# Substitutions in a minibinder against a DnaA N-terminal domain-containing protein

The target is a DnaA N-terminal domain-containing protein from Oceanobacillus.

Target sequence: MDVEQLWSEVLERIQQRIQKASYDTWFKNTKAVEMKDNLLIIETANEFQRDWLENRYKEQVEELLYVLTGERLKASFTIGEKMMMTSSTTEAHSQTKYIDVSDLLKKIENLERRVSELEKK

Starting binder sequence: SPAEELEAKLKAARRFLFRAVRVYKKELAKTSDEGYRKYLEEELEMIYSYIEAIEEILEEMRNQ

A model of the two together, with the target as the first chain:
Amino acid sequence: MDVEQLWSEVLERIQQRIQKASYDTWFKNTKAVEMKDNLLIIETANEFQRDWLENRYKEQVEELLYVLTGERLKASFTIGEKMMMTSSTTEAHSQTKYIDVSDLLKKIENLERRVSELEKK
Amino acid sequence: SPAEELEAKLKAARRFLFRAVRVYKKELAKTSDEGYRKYLEEELEMIYSYIEAIEEILEEMRNQ
Repeated sequence: MDVEQLWSEVLERIQQRIQKASYDTWFKNTKAVEMKDNLLIIETANEFQRDWLENRYKEQVEELLYVLTGERLKASFTIGEKMMMTSSTTEAHSQTKYIDVSDLLKKIENLERRVSELEKK
Repeated sequence: SPAEELEAKLKAARRFLFRAVRVYKKELAKTSDEGYRKYLEEELEMIYSYIEAIEEILEEMRNQ
């Protein structure tokens, strides 16, 4: 079973476990690119996606890899080369966090309007 | 300081997001329409992802 097929099966199982919105946010744009010594390398679209999958979903992914293969495989999440070109220095950590935080707060602001409408009912 | 202001904004956003969860769950409990329930569940998942993002940022700020 090649890495692309294995990852597709993992994604199908995750899609059945979580809401569509969560799947679309965290998993939809991911791609397995290689397997090295029981380590599956998965590309993500950006640093926020990579960090979140690595810290919050890694255990679930590794559980599914075990269910599908019978092997205790590990998952590692990395940024695709397109994103690497724009975030080439590790010293840009706070710049990346600032960009992510600003966008997050803006999205929450939009949510406030929707919540307010529901509360008025 | 700018860091204290950001932390305060993030904590306020988190408090709002917990309120939003309660509002959406209350609305979900009131309806049996499958389309509306699906919309509300999708909004709840989005809200949970925002809470998780804020908690990650606050934890990183605390460890700095």

Nothing here is measured: all structures and effects on binding are computed predictions.

## Charged positions on the binder's second helix

The first step substitutes E to K at position 52 of the binder. In silico, the variant's affinity is on par with the starting design, which is kept. Binder E52 rests against target W52, whereas K52 finds no lasting partner as the pose shifts, so that contact appears to matter little here.

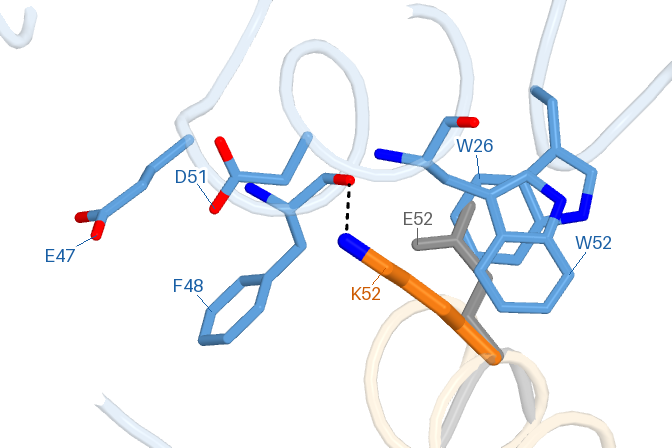
E to K at position 52, with the old side chain gray, the new one orange, and target residues including W26, F48 and W52 blue. Only one of the repeated predictions is pictured each time, with dashes for its possible hydrogen bonds; the text goes by what most predictions agree on, which may be fewer bonds.

With E to R at position 43, predicted engagement with the target weakens. Binder E43 forms a salt bridge with target R114, and R43 puts a positive charge beside that same arginine. The pose shifts, and binder Y24 loses target L111. Repulsion in place of attraction is the likely cause.

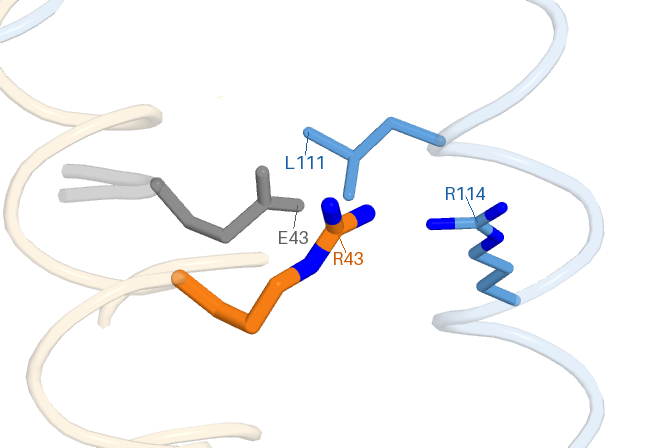
E to R at position 43, beside target L111 and R114.

E to D at position 55 is modelled as a probably neutral change. The pose shifts, but neither acidic side chain holds a steady contact with the target.

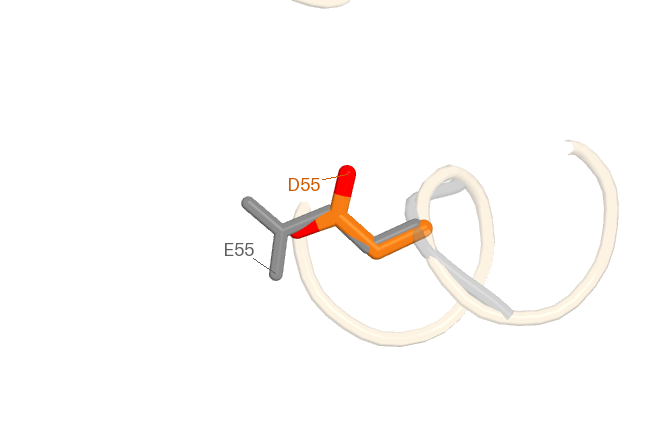
E to D at position 55, with no target residue near enough to show.

## The first helix and the target's C-terminal helix

The next step combines Y to K at position 24 with Y to D at position 39. In terms of predicted binding, the pair makes the binder far inferior to the best design so far. Binder Y24 covers target L111, V115 and L118, while binder Y39 only grazes target R114. The variant cannot be placed reliably on the target. A charge facing that hydrophobic patch is a plausible cause, but the two effects cannot be separated.

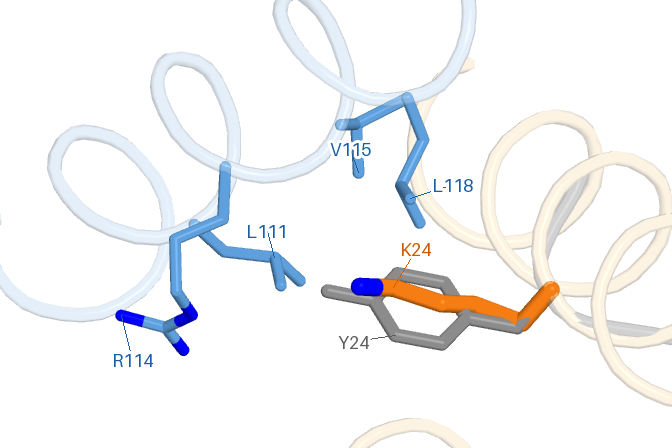
Y to K at position 24, overlaid on the earlier pose beside target L111, R114, V115 and L118.

If R to Y at position 19 is made, the best design so far is expected to be matched. The salt bridge from binder R19 to target E119 gives way to a hydrogen bond and packing with the same glutamate, apparently an even trade in the shifted pose.

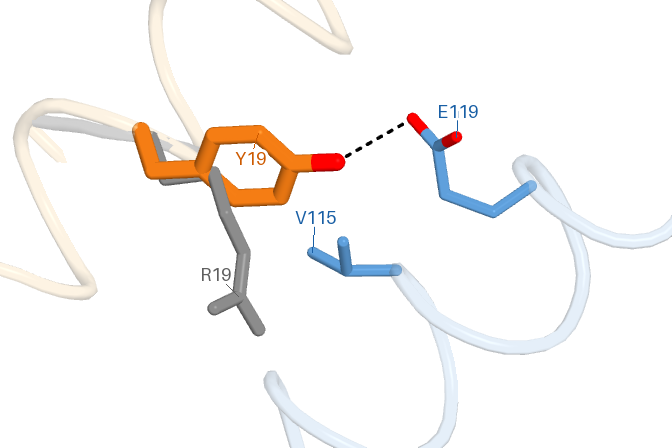
R to Y at position 19, near target V115 and E119.

For F to Y at position 16, computed affinity declines. Binder F16 lies against target I108, L111, E112 and V115, but Y16 keeps only E112 and V115. The pose moves, and binder A13 also loses target I108. The added hydroxyl may be poorly accommodated beside these nonpolar side chains.

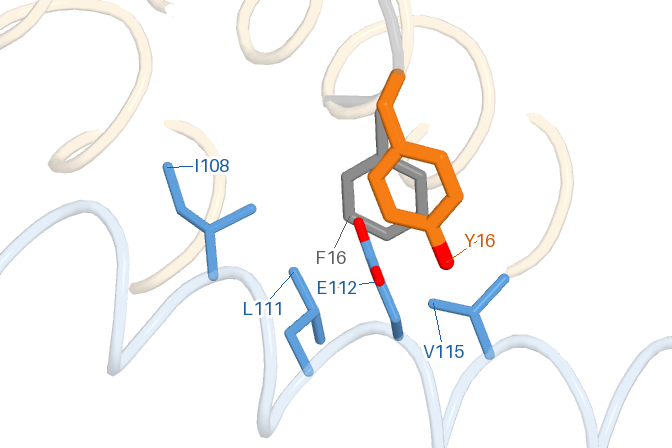
F to Y at position 16, with target I108, L111, E112 and V115.

## Polar positions along the second helix

After E to Q at position 59, predicted engagement remains steady. The pose shifts, but neither residue has a persistent target partner, so removing the charge seems to cost nothing.

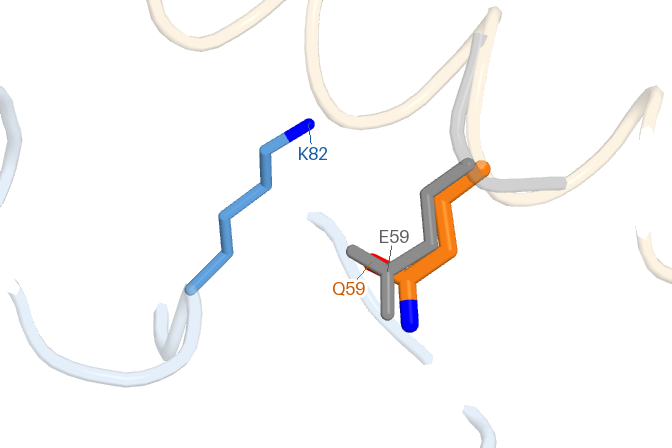
E to Q at position 59, near target K82.

E to R at position 56 is probably neutral, according to the prediction. Binder E56 has no stable contact in this design, and R56 reaches target I99 in a shifted pose without evident benefit.

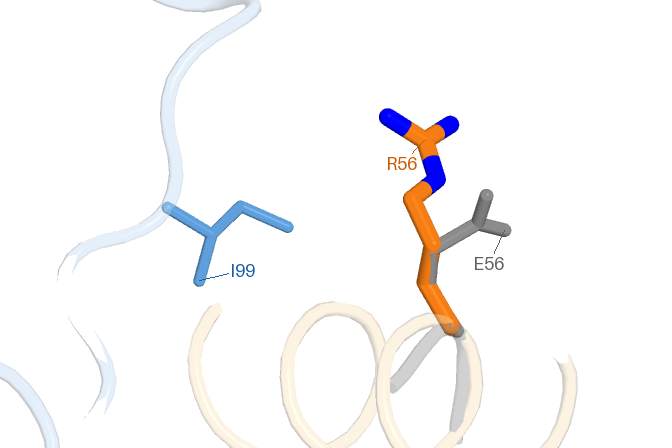
E to R at position 56, beside target I99.

In terms of modelled binding, R to K at position 37 leaves the binder level with the best design so far. The pose moves, but the charge is conserved and neither side chain consistently meets the target.

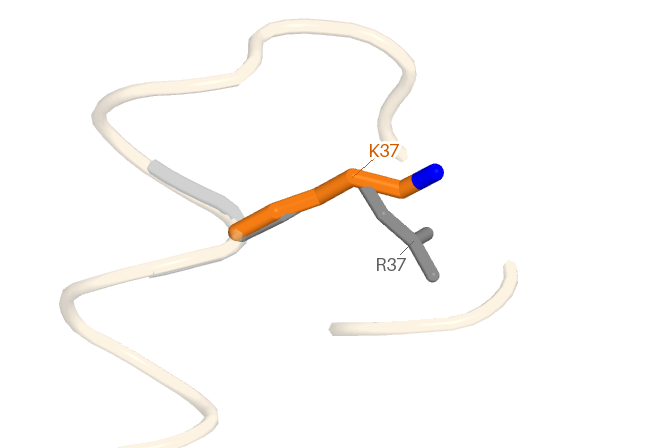
R to K at position 37, with no target residue within drawing range.

## Packing positions on both helices

If V to T at position 23 and E to R at position 43 are made together, the best design so far is expected to remain the better binder. In a shifted pose, binder T23 keeps the valine's contacts with target V115, L118 and E119 and adds a hydrogen bond to E119. Binder R43 again sits near target R114. Since R43 is unfavorable alone, it could explain the decline, and the threonine's own effect is unresolved.

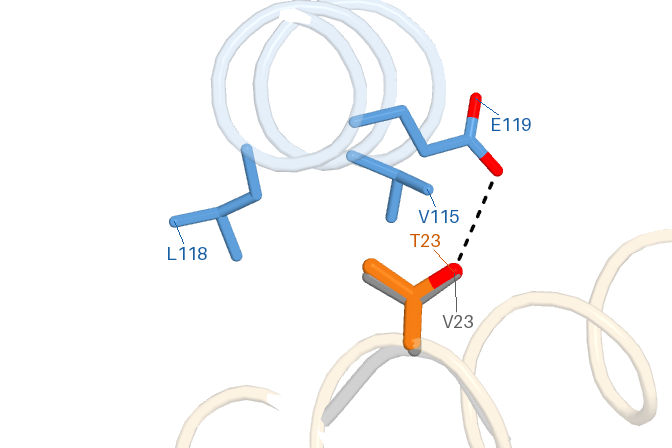
V to T at position 23, against target V115, L118 and E119.

With Y to L at position 24, affinity falls in silico. No dependable pose emerges, so the new contacts are unknown. Leucine is nonpolar, which suggests that hydrophobicity alone is insufficient and that target L111, V115 and L118 favor the tyrosine's reach or shape.

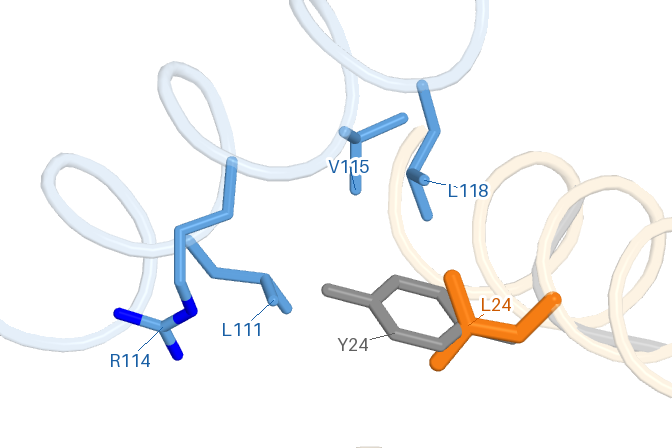
Y to L at position 24, overlaid on the earlier pose with target L111, R114, V115 and L118.

Pairing Y to F at position 50 with E to K at position 52 leaves predicted engagement about the same. Although the pose shifts, binder F50 retains target L104, K107 and I108, and binder K52 again lacks the contact with target W52. Because K52 alone is neutral, the hydroxyl at position 50 appears dispensable. The starting sequence remains the best design so far.

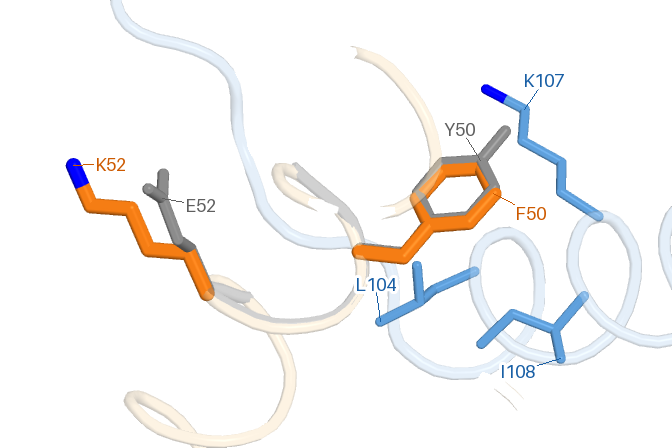
Y to F at position 50 and E to K at position 52, with target L104, K107 and I108.

F to I at position 16 is modelled as probably giving a better binder, and it is carried forward. Binder I16 keeps target I108 and E112 but gives up L111 and V115. As the pose shifts, its neighbors take these over: binder A20 meets target L111, and binder R19 lies against target V115 and gains a salt bridge with E112. Whereas tyrosine adds bulk and polarity, the smaller, nonpolar isoleucine may let the helix settle more favorably.

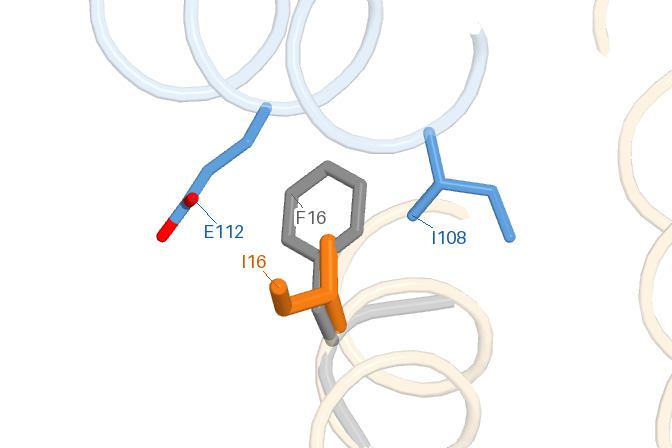
F to I at position 16, beside target I108 and E112.

The next step combines L to M at position 10 with E to K at position 43. For predicted binding, the result is inferior to the best design so far. Binder M10 rests on target V101 and L105, which the leucine only brushes. However, binder K43 loses the glutamate's salt bridge with target R114 and its contact with F48, and binder Y50 leaves target I108 as the pose moves. The charge reversal is the likelier cause, given the arginine variants, though it is not isolated here.

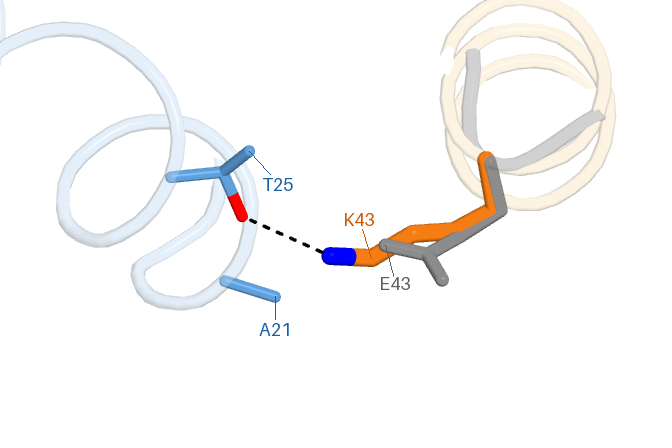
E to K at position 43, near target A21 and T25.

## The second helix and the target's N-terminal region

If Y to F at position 36 and S to M at position 49 are made together, the best design so far is expected to be outperformed by a wide margin. Both are carried forward. Binder S49 has no steady partner, whereas M49 reaches target T25, W26, N46, F48 and Q49. Binder position 36 trades target T25 for a glancing contact with L118.

In the shifted pose, binder M46, Y50 and E52 gain target N46, F48 and A21, respectively. A long, flexible, nonpolar side chain suits this partly aromatic surface, so the contacts point toward M49, although no variant tests either substitution alone.

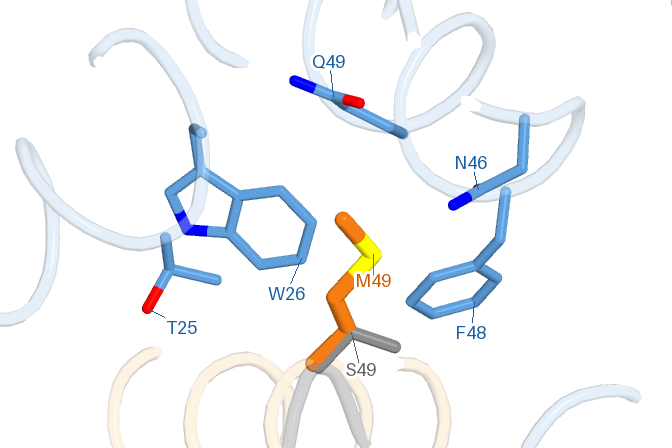
S to M at position 49, among target T25, W26, N46, F48 and Q49.

For E to M at position 52, computed affinity drops sharply. Binder E52 now sits against target A21, S22, T25 and W26 and hydrogen bonds to both the backbone and side chain of S22. Binder M52 touches target W26 and F48 but lacks those bonds.

The pose also rearranges: binder M46 loses target N46 and F48, and binder M49 loses target W26. New contacts from binder F18, K25 and L44 to target F48, D51 and W52, respectively, do not compensate. The earlier tolerance of lysine probably reflects a pose in which the glutamate did not yet engage target S22.

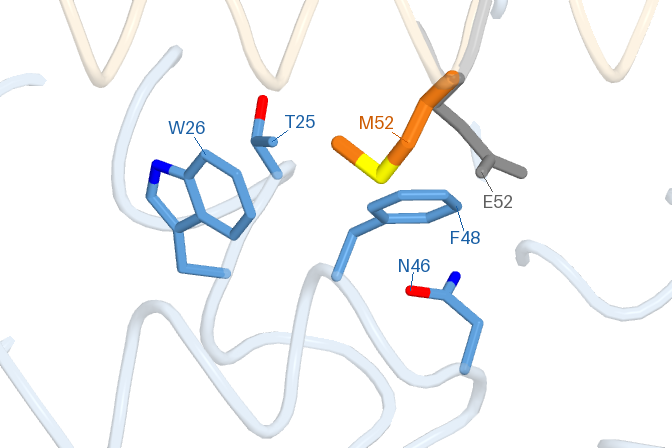
E to M at position 52, with target T25, W26, N46 and F48.

With I to L at position 57, modelled engagement holds steady, and the substitution is not kept. Both isomers contact target W52 and V101, and an added contact between binder I54 and target L104 brings no clear gain.

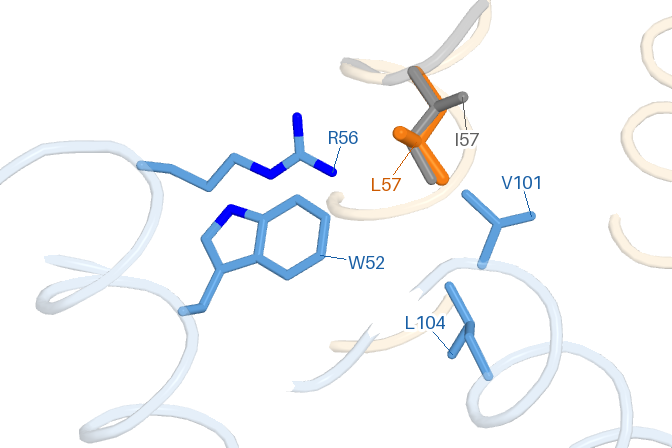
I to L at position 57, near target W52, R56, V101 and L104.

## The interface as a whole

The best design overall carries F to I at position 16, Y to F at position 36 and S to M at position 49. It is predicted to bind far better than the starting design, and its interface is modelled with confidence.

Final binder sequence: SPAEELEAKLKAARRILFRAVRVYKKELAKTSDEGFRKYLEEELEMIYMYIEAIEEILEEMRNQ

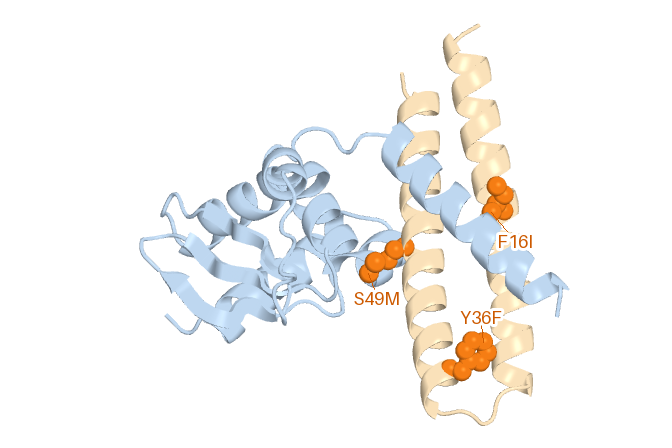
The final complex, with the target pale blue, the binder pale orange and side chains that differ from the start as orange spheres.

The predictions favor a binder that engages two target surfaces. Along the target's C-terminal helix, the hydrophobic stripe of L104, I108, L111, V115 and L118 is covered by binder A13, I16, L17, A20, V23, Y24, I47 and Y50. Position 16 does best with a compact aliphatic side chain and position 24 with tyrosine, while position 50 accepts either aromatic residue tested in the starting design. Complementary charges flank the stripe, with binder E43 facing target R114 and binder R19 facing target E112 and E119.

In the target's N-terminal region, the predictions favor a long nonpolar side chain at binder position 49, against target W26 and F48, and a hydrogen bond acceptor such as glutamate at binder position 52, beside target S22. In the final pose, binder E56 adds hydrogen bonds to target S22, W26, W52 and Y57, and binder E60 pairs with target R56, so the early tolerance at position 56 may no longer hold.

The predictions disfavor a positive charge at binder position 43, tyrosine at 16, loss of the ring at 24, and a nonpolar replacement for E52 once it engages target S22.